# Swapping side chains on a minibinder for Protease I

The target was Protease I from Microbacteriaceae.

Target sequence: MPALDGKRIALLVTNYGVEEAELADPRQAVEDAGGDPVIVAVEDSPVQSLVGDKDPGRTFTPDALMGEVSADDFDALIIPGGTINADNLRLQEDGIDLVAAFIDAGKPIAAICHGPWALVETGQLAEKTLTSYPSLQTDIINAGADWVDESVHVDDAGGWTLVTSRTPDDMEDFTRELVRVFREASGSRQADA

Starting minibinder, 63 residues: NLLVALYDYLFRRYQRFMARRQARRRAGSGESEAARRRDRLYVRRMRMILSRMKVLIRKAAAR

The two are predicted to dock like this:
Amino acid sequence: MPALDGKRIALLVTNYGVEEAELADPRQAVEDAGGDPVIVAVEDSPVQSLVGDKDPGRTFTPDALMGEVSADDFDALIIPGGTINADNLRLQEDGIDLVAAFIDAGKPIAAICHGPWALVETGQLAEKTLTSYPSLQTDIINAGADWVDESVHVDDAGGWTLVTSRTPDDMEDFTRELVRVFREASGSRQADA
Amino acid sequence: NLLVALYDYLFRRYQRFMARRQARRRAGSGESEAARRRDRLYVRRMRMILSRMKVLIRKAAAR
């Protein structure tokens, strides 16, 4: 069985400014693992990505809107970065409510680069350990968490598992660990004996 | 246990508030910016409180 067979994975973005690789590569990793990646955006218009926070990247078609879904519709959540995207995301009440619902349900979350700003906004990072784009370090510490400088960090404190990475350079580690963690969300394991 | 019972009570109140908030936003009820800001602050504070209580409950259960 593919690792994420039968899993629906939300990728939460606004419609402008996501870092192209941070949306595209985790989406592809979920597909390659047999899962169903679902782009969840603010509105029904193209998602305009950027490269390096300034150069235009690809556009993506939203699969769903954050005001129209619930955490019950998904097995796991991915929060890409991109500075403009992440800054606007923390103002989207439906989006932050959705993130909080994943946490409340104990469902795993992966976040990269500036994506952890959404987690800061929930107020639910106390006692967690994570990495991020380095400029978020103070924000994360002020939110009551520990910040580490690692290519990927997996934290299961507080009854929910969080996978974090810093930049697209960490993508291989990020996608490997999020697939491993999201596989466990099903709890399904075949006994071969 | 009293802490678990208090958590369950507060979490249910929070969930009802969130359901009403979502319904108002979907209906386009014309909330002022000040009202939206007050709701965001309340929600954030409640999430912080509930998150800390959940950690304490888990620590107590782990001993």

All structures and binding changes described here were predicted by computer, and none was measured.

## Step 1: M18N

Met18, on the binder's first helix, rested against the target's Asp97. With asparagine in its place, the modelled interaction got stronger, and this variant became the parent sequence, the base for further swaps.

Asn18 only grazed Asp97, and binder Arg47 lost its contact with target Thr122. A small polar residue may suit an acidic neighbour better than methionine does, though the contacts alone did not explain the gain.

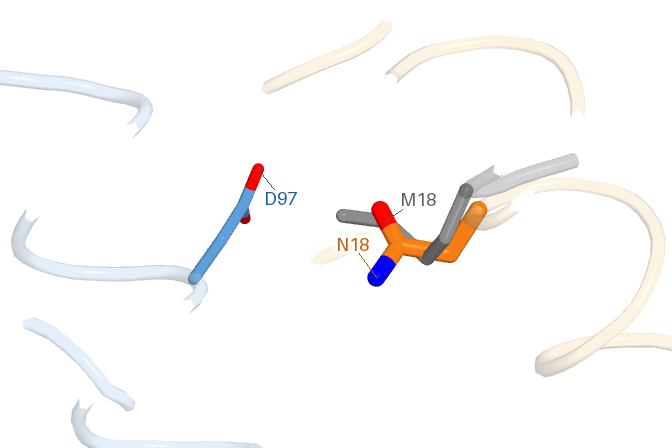
M18N beside target Asp97, with the old side chain in gray, the new one in orange and the target in blue. In every panel, a dashed line is a polar contact in that particular model; some don't hold up in repeat predictions, and the text doesn't count them.

## Step 2: R25N + R44Y

Binder Arg25 formed salt bridges with the target's Glu93, Asp94 and Asp97, while binder Arg44 brushed target Glu121 and Thr122. The variant came out about level in the prediction, so the parent sequence stayed.

Asn25 hydrogen-bonded to Glu93, and Tyr44 lay against target Glu121, Thr122 and Gly123. Binder Arg26 lost a hydrogen bond to the backbone of target Gly67. The ring's added packing may have offset the missing salt bridges.

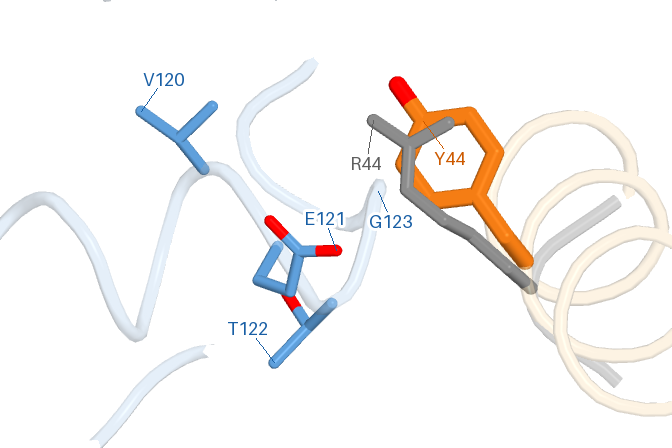
R44Y with target Val120, Glu121, Thr122 and Gly123.

## Step 3: R25D + R40K

Both binder arginines leaned on target Glu93, and Arg25 paired with the whole acidic cluster of Glu93, Asp94 and Asp97. This variant was predicted to bind far worse and was dropped.

Lys40 still touched Glu93, but Asp25 had no lasting contact. Binder Arg44 settled against target Glu121, and binder Arg26 again lost its bond to target Gly67. Repulsion between Asp25 and the cluster was a plausible cause, although neither swap was tested alone.

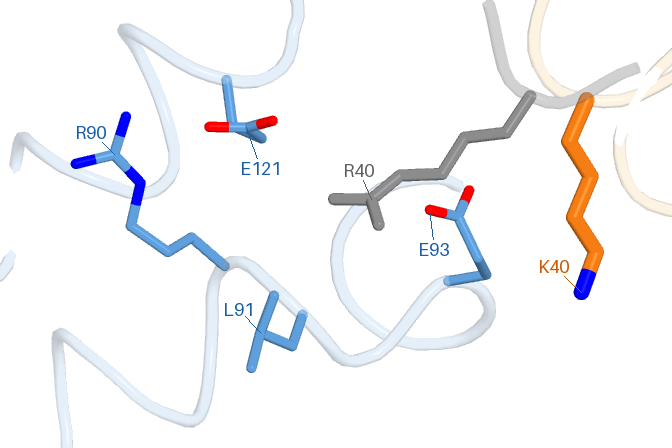
R40K with target Arg90, Leu91, Glu93 and Glu121.

## Step 4: R26T + R58L

Binder Arg26 hydrogen-bonded to the backbone of target Gly67 and Val69, and Arg58, on the binder's second helix, sat against target Gly158. The pair came out ahead in the prediction, and both swaps entered the parent sequence.

Thr26 made no consistent contact, while Leu58 stayed against Gly158. Glycine offers no charged partner, so leucine may have covered that loop at less cost than a flexible, strongly hydrated arginine. This step could not separate the two swaps.

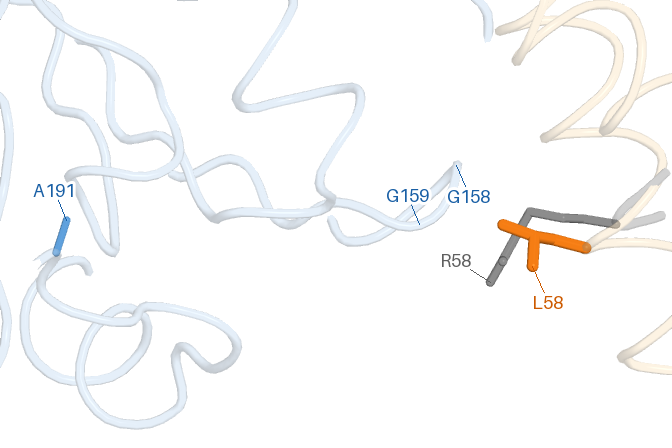
R58L with target Gly158, Gly159 and Ala191.

## Step 5: R37Q + R40K

Binder Arg37 had no regular partner on the target, whereas binder Arg40 lay against target Glu93 and formed a salt bridge with it. Together, the swaps were expected to enhance affinity, and both were carried forward.

Gln37 likewise found no partner, and Lys40 only skimmed target Glu93 and Glu121. These thinner contacts did not account for the improvement.

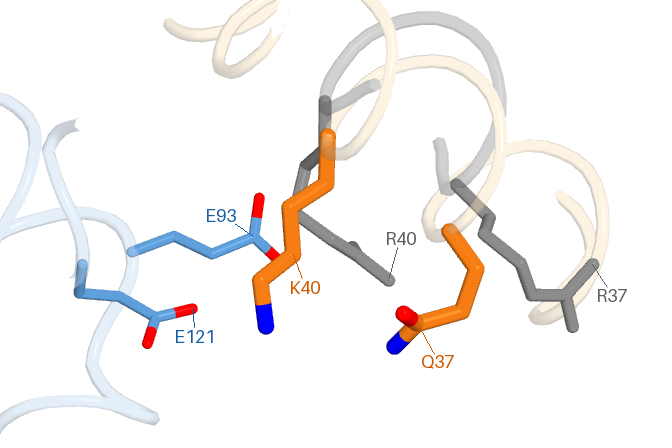
R37Q and R40K with target Glu93 and Glu121.

## Step 6: R47L

Binder Arg47 formed a salt bridge with target Asp97 and nestled against target Ala100, Thr122 and Gln124. The modelled interaction got much weaker with leucine, and the swap was rejected.

The binder could no longer be placed reliably on the target. Arginine probably did two jobs here, packing with its long stem and pairing with Asp97 through its charged tip. Leucine has neither that reach nor that charge.

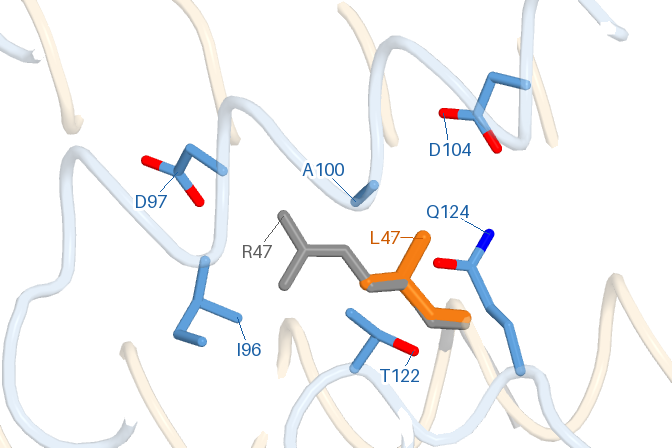
R47L laid onto the parent's pose, with target Ile96, Asp97, Ala100, Asp104, Thr122 and Gln124.

## Step 7: Y14Q + R47V

Binder Tyr14 lightly touched target Ala100 and Asp104, and binder Arg47 held its place beside target Asp97. The variant fell far behind in the prediction, leaving the parent sequence unchanged.

Its position on the target was too uncertain to assign contacts. Given step 6, losing Arg47 was the likelier cause, but Gln14 could also have contributed.

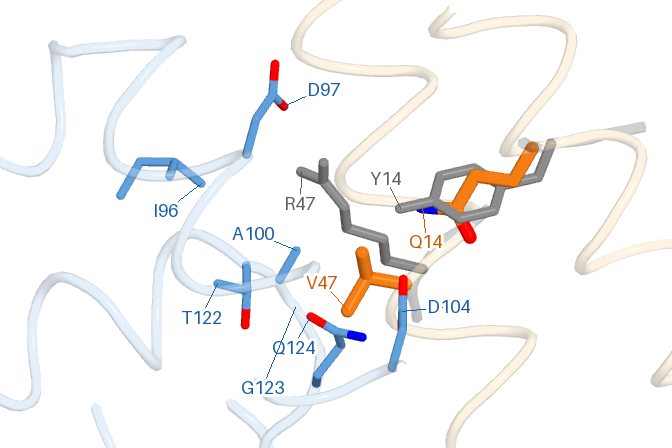
Y14Q and R47V laid onto the parent's pose, with target residues including Asp97, Ala100, Asp104 and Gln124.

## Step 8: Q22K + R44L

Binder Gln22 touched and hydrogen-bonded to target Asp97, and binder Arg44 by now had a salt bridge with target Glu121. Predicted binding hardly moved, and neither swap was kept.

Lys22 made no stable contact, and Leu44 grazed target Glu121, Thr122 and Gly123. Binder Asn18 picked up a hydrogen bond to Asp97, perhaps standing in for Gln22. The bridge to Glu121 appeared dispensable.

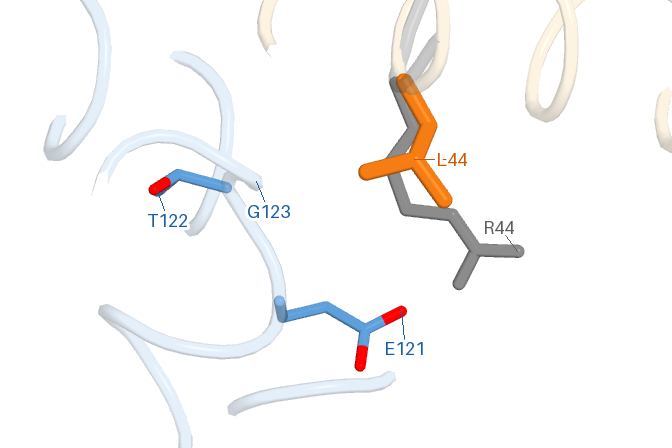
R44L with target Glu121, Thr122 and Gly123.

## Step 9: R25Y + R52L

Binder Arg25 engaged the target's acidic cluster, while binder Arg52 rested on target Ala126. This combination was expected to reduce affinity and was set aside.

Leu52 kept the contact with Ala126, but Tyr25 managed only a light touch on target Glu93. The lost salt bridges probably outweighed a new hydrogen bond from binder Arg44 to the backbone of target Glu121.

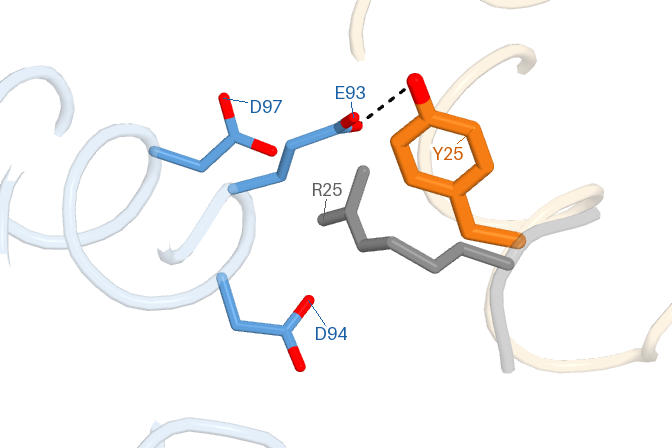
R25Y with target Glu93, Asp94 and Asp97.

## Step 10: N18G + R25M

Binder Asn18 just reached target Asp97, which binder Arg25 bridged along with target Glu93 and Asp94. The modelled interaction weakened, so the parent sequence stood.

Gly18 lost touch with the target, and Met25 merely brushed the cluster. Binder Gln22 let go of Asp97, while binder Tyr14 gained packing against target Asp104. Methionine is long but neutral, which suggested that length could not replace charge, though glycine may also have loosened the helix.

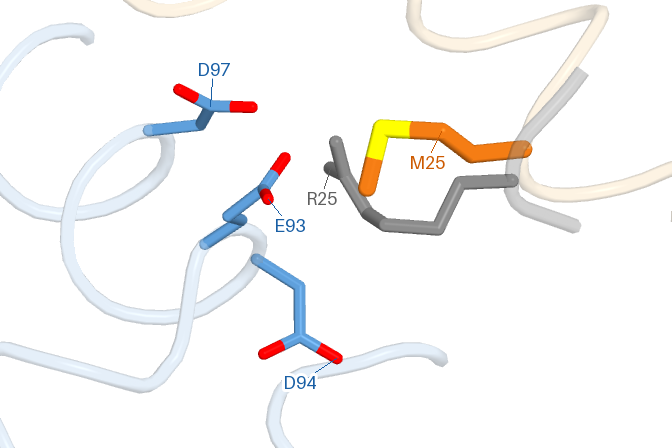
R25M with target Glu93, Asp94 and Asp97.

## Step 11: M48R + R52K

The binder's Met48 and Arg52 lay along a target loop, on Gly123 and Ala126 respectively. The variant was predicted to bind about as well as the parent sequence and was not adopted.

Arg48 made glancing contact with target Gly123, Asn142 and Ala143, and Lys52 remained on Ala126. This uncharged patch seemed to accept different long side chains.

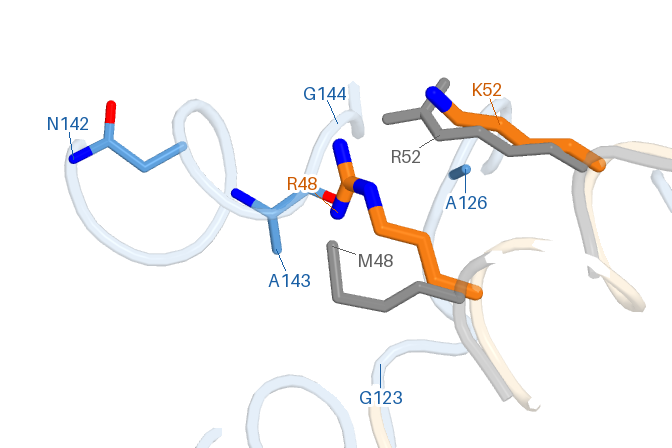
M48R and R52K with target Gly123, Ala126, Asn142, Ala143 and Gly144.

## Step 12: R44L + M48Q

Binder Arg44 paired with target Glu121, and binder Met48 covered target Gly123. The prediction showed essentially no change, and the parent sequence was retained.

Gln48 preserved the packing on Gly123, while Leu44 skimmed target Glu121, Thr122 and Gly123. As in step 8, the salt bridge seemed to add little, possibly because water competes well for those charges.

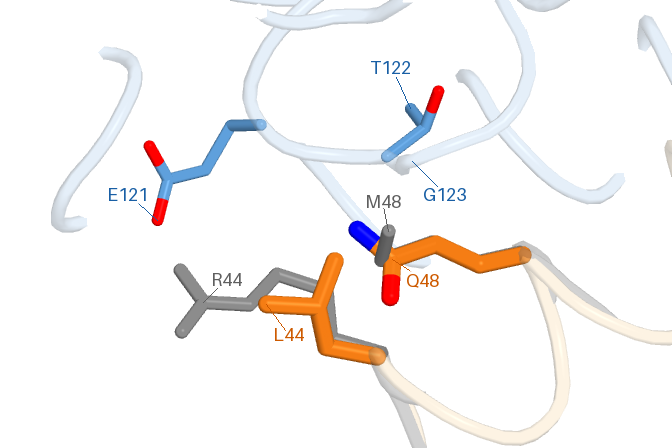
R44L and M48Q with target Glu121, Thr122 and Gly123.

## Step 13: R25Y

Here only binder Arg25, the partner of target Glu93, Asp94 and Asp97, was changed. Tyrosine came out behind in the prediction and was discarded.

Tyr25 held no persistent contact, although binder Arg44 again bonded to the backbone of target Glu121. This swap alone was enough to hurt, most likely because a neutral ring could not complement the cluster's negative charge.

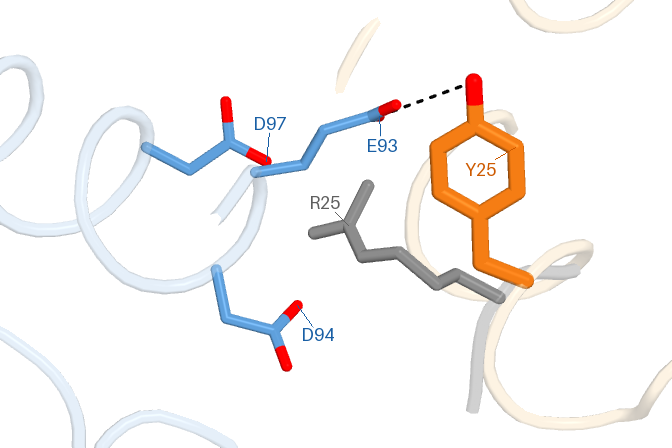
R25Y beside target Glu93, Asp94 and Asp97.

## Step 14: L58R

Binder Leu58, which sat against target Gly158, was returned to arginine. The reversal was predicted to bind worse, so leucine stayed.

Arg58 touched the same glycine, so the difference presumably lay in side-chain chemistry, with a nonpolar group better suited to this spot. That supported a contribution from R58L in step 4, while leaving the effect of R26T unknown.

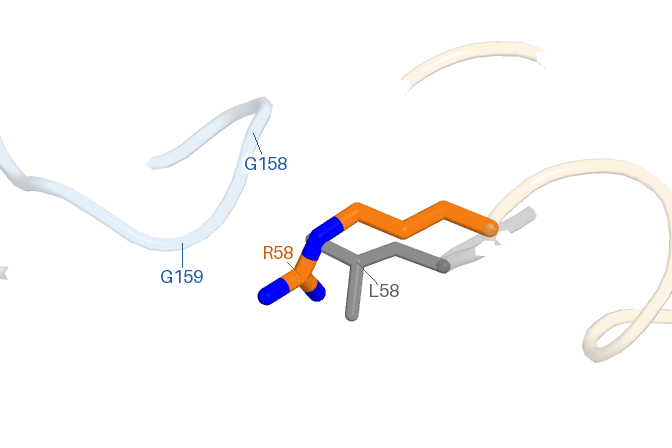
L58R with target Gly158 and Gly159.

## Step 15: R21H + R25H

Binder Arg21 formed salt bridges with target Glu93 and Asp97. One helical turn away, Arg25 bridged both of those and target Asp94. The histidines were expected to reduce affinity sharply and were not kept.

His21 hydrogen-bonded to Glu93, and His25 scarcely reached Glu93 and Asp94. The hydrogen bond to Asp97 passed from binder Gln22 to Asn18. Histidine is shorter than arginine and mostly uncharged at neutral pH, so the pair probably left the acids poorly compensated.

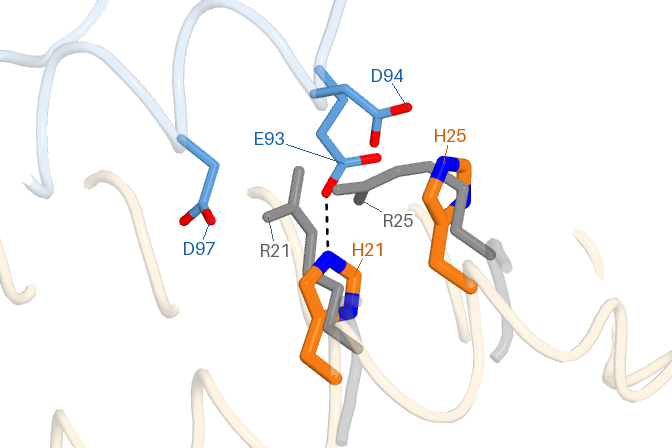
R21H and R25H with target Glu93, Asp94 and Asp97.

## Step 16: R47V

Binder Arg47, bridging target Asp97 and lying against target Ala100, Thr122 and Gln124, became valine with no accompanying swap. The modelled interaction was far weaker, and the parent sequence kept its arginine.

No dependable binding position emerged. Valine alone could therefore produce a loss like that of step 7, probably because it is short and uncharged.

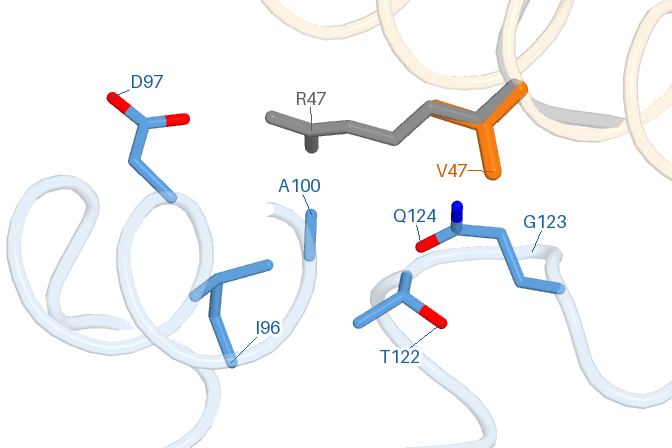
R47V laid onto the parent's pose, with target Ile96, Asp97, Ala100, Thr122, Gly123 and Gln124.

## What this target wants from a binder

The best design was the parent sequence from step 5, carrying M18N + R26T + R37Q + R40K + R58L. It was predicted to bind far better than the start, with a confidently modelled interface.

Final sequence: NLLVALYDYLFRRYQRFNARRQARRTAGSGESEAARQRDKLYVRRMRMILSRMKVLILKAAAR

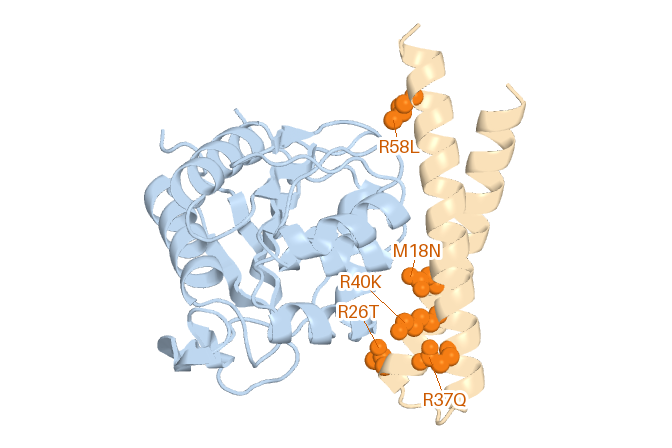
The final complex, with the target in pale blue, the binder in pale orange and side chains that differ from the start as orange spheres.

Above all, the predictions favored long, positive side chains facing the target's Glu93, Asp94 and Asp97. Binder Arg47, which combined a salt bridge with packing, tolerated neither leucine nor valine. Every variant lacking binder Arg25 fell behind, except when Asn25 came with Tyr44. Binder Arg21 belonged to the same network, though it was never changed alone.

Elsewhere on the binder, the predictions preferred leucine to arginine at position 58 and asparagine to methionine at 18. Positions 22, 44, 48 and 52 looked more forgiving in paired swaps. Binder Phe11 contacted target Asp104, binder Ser51 met target Gln124, and binder Val55 and Lys59 met target Glu127, but their importance went untested.

For predicted affinity, the choices to avoid were shorter nonpolar residues at binder position 47, an acid or an uncompensated neutral residue at 25, and histidines at both 21 and 25.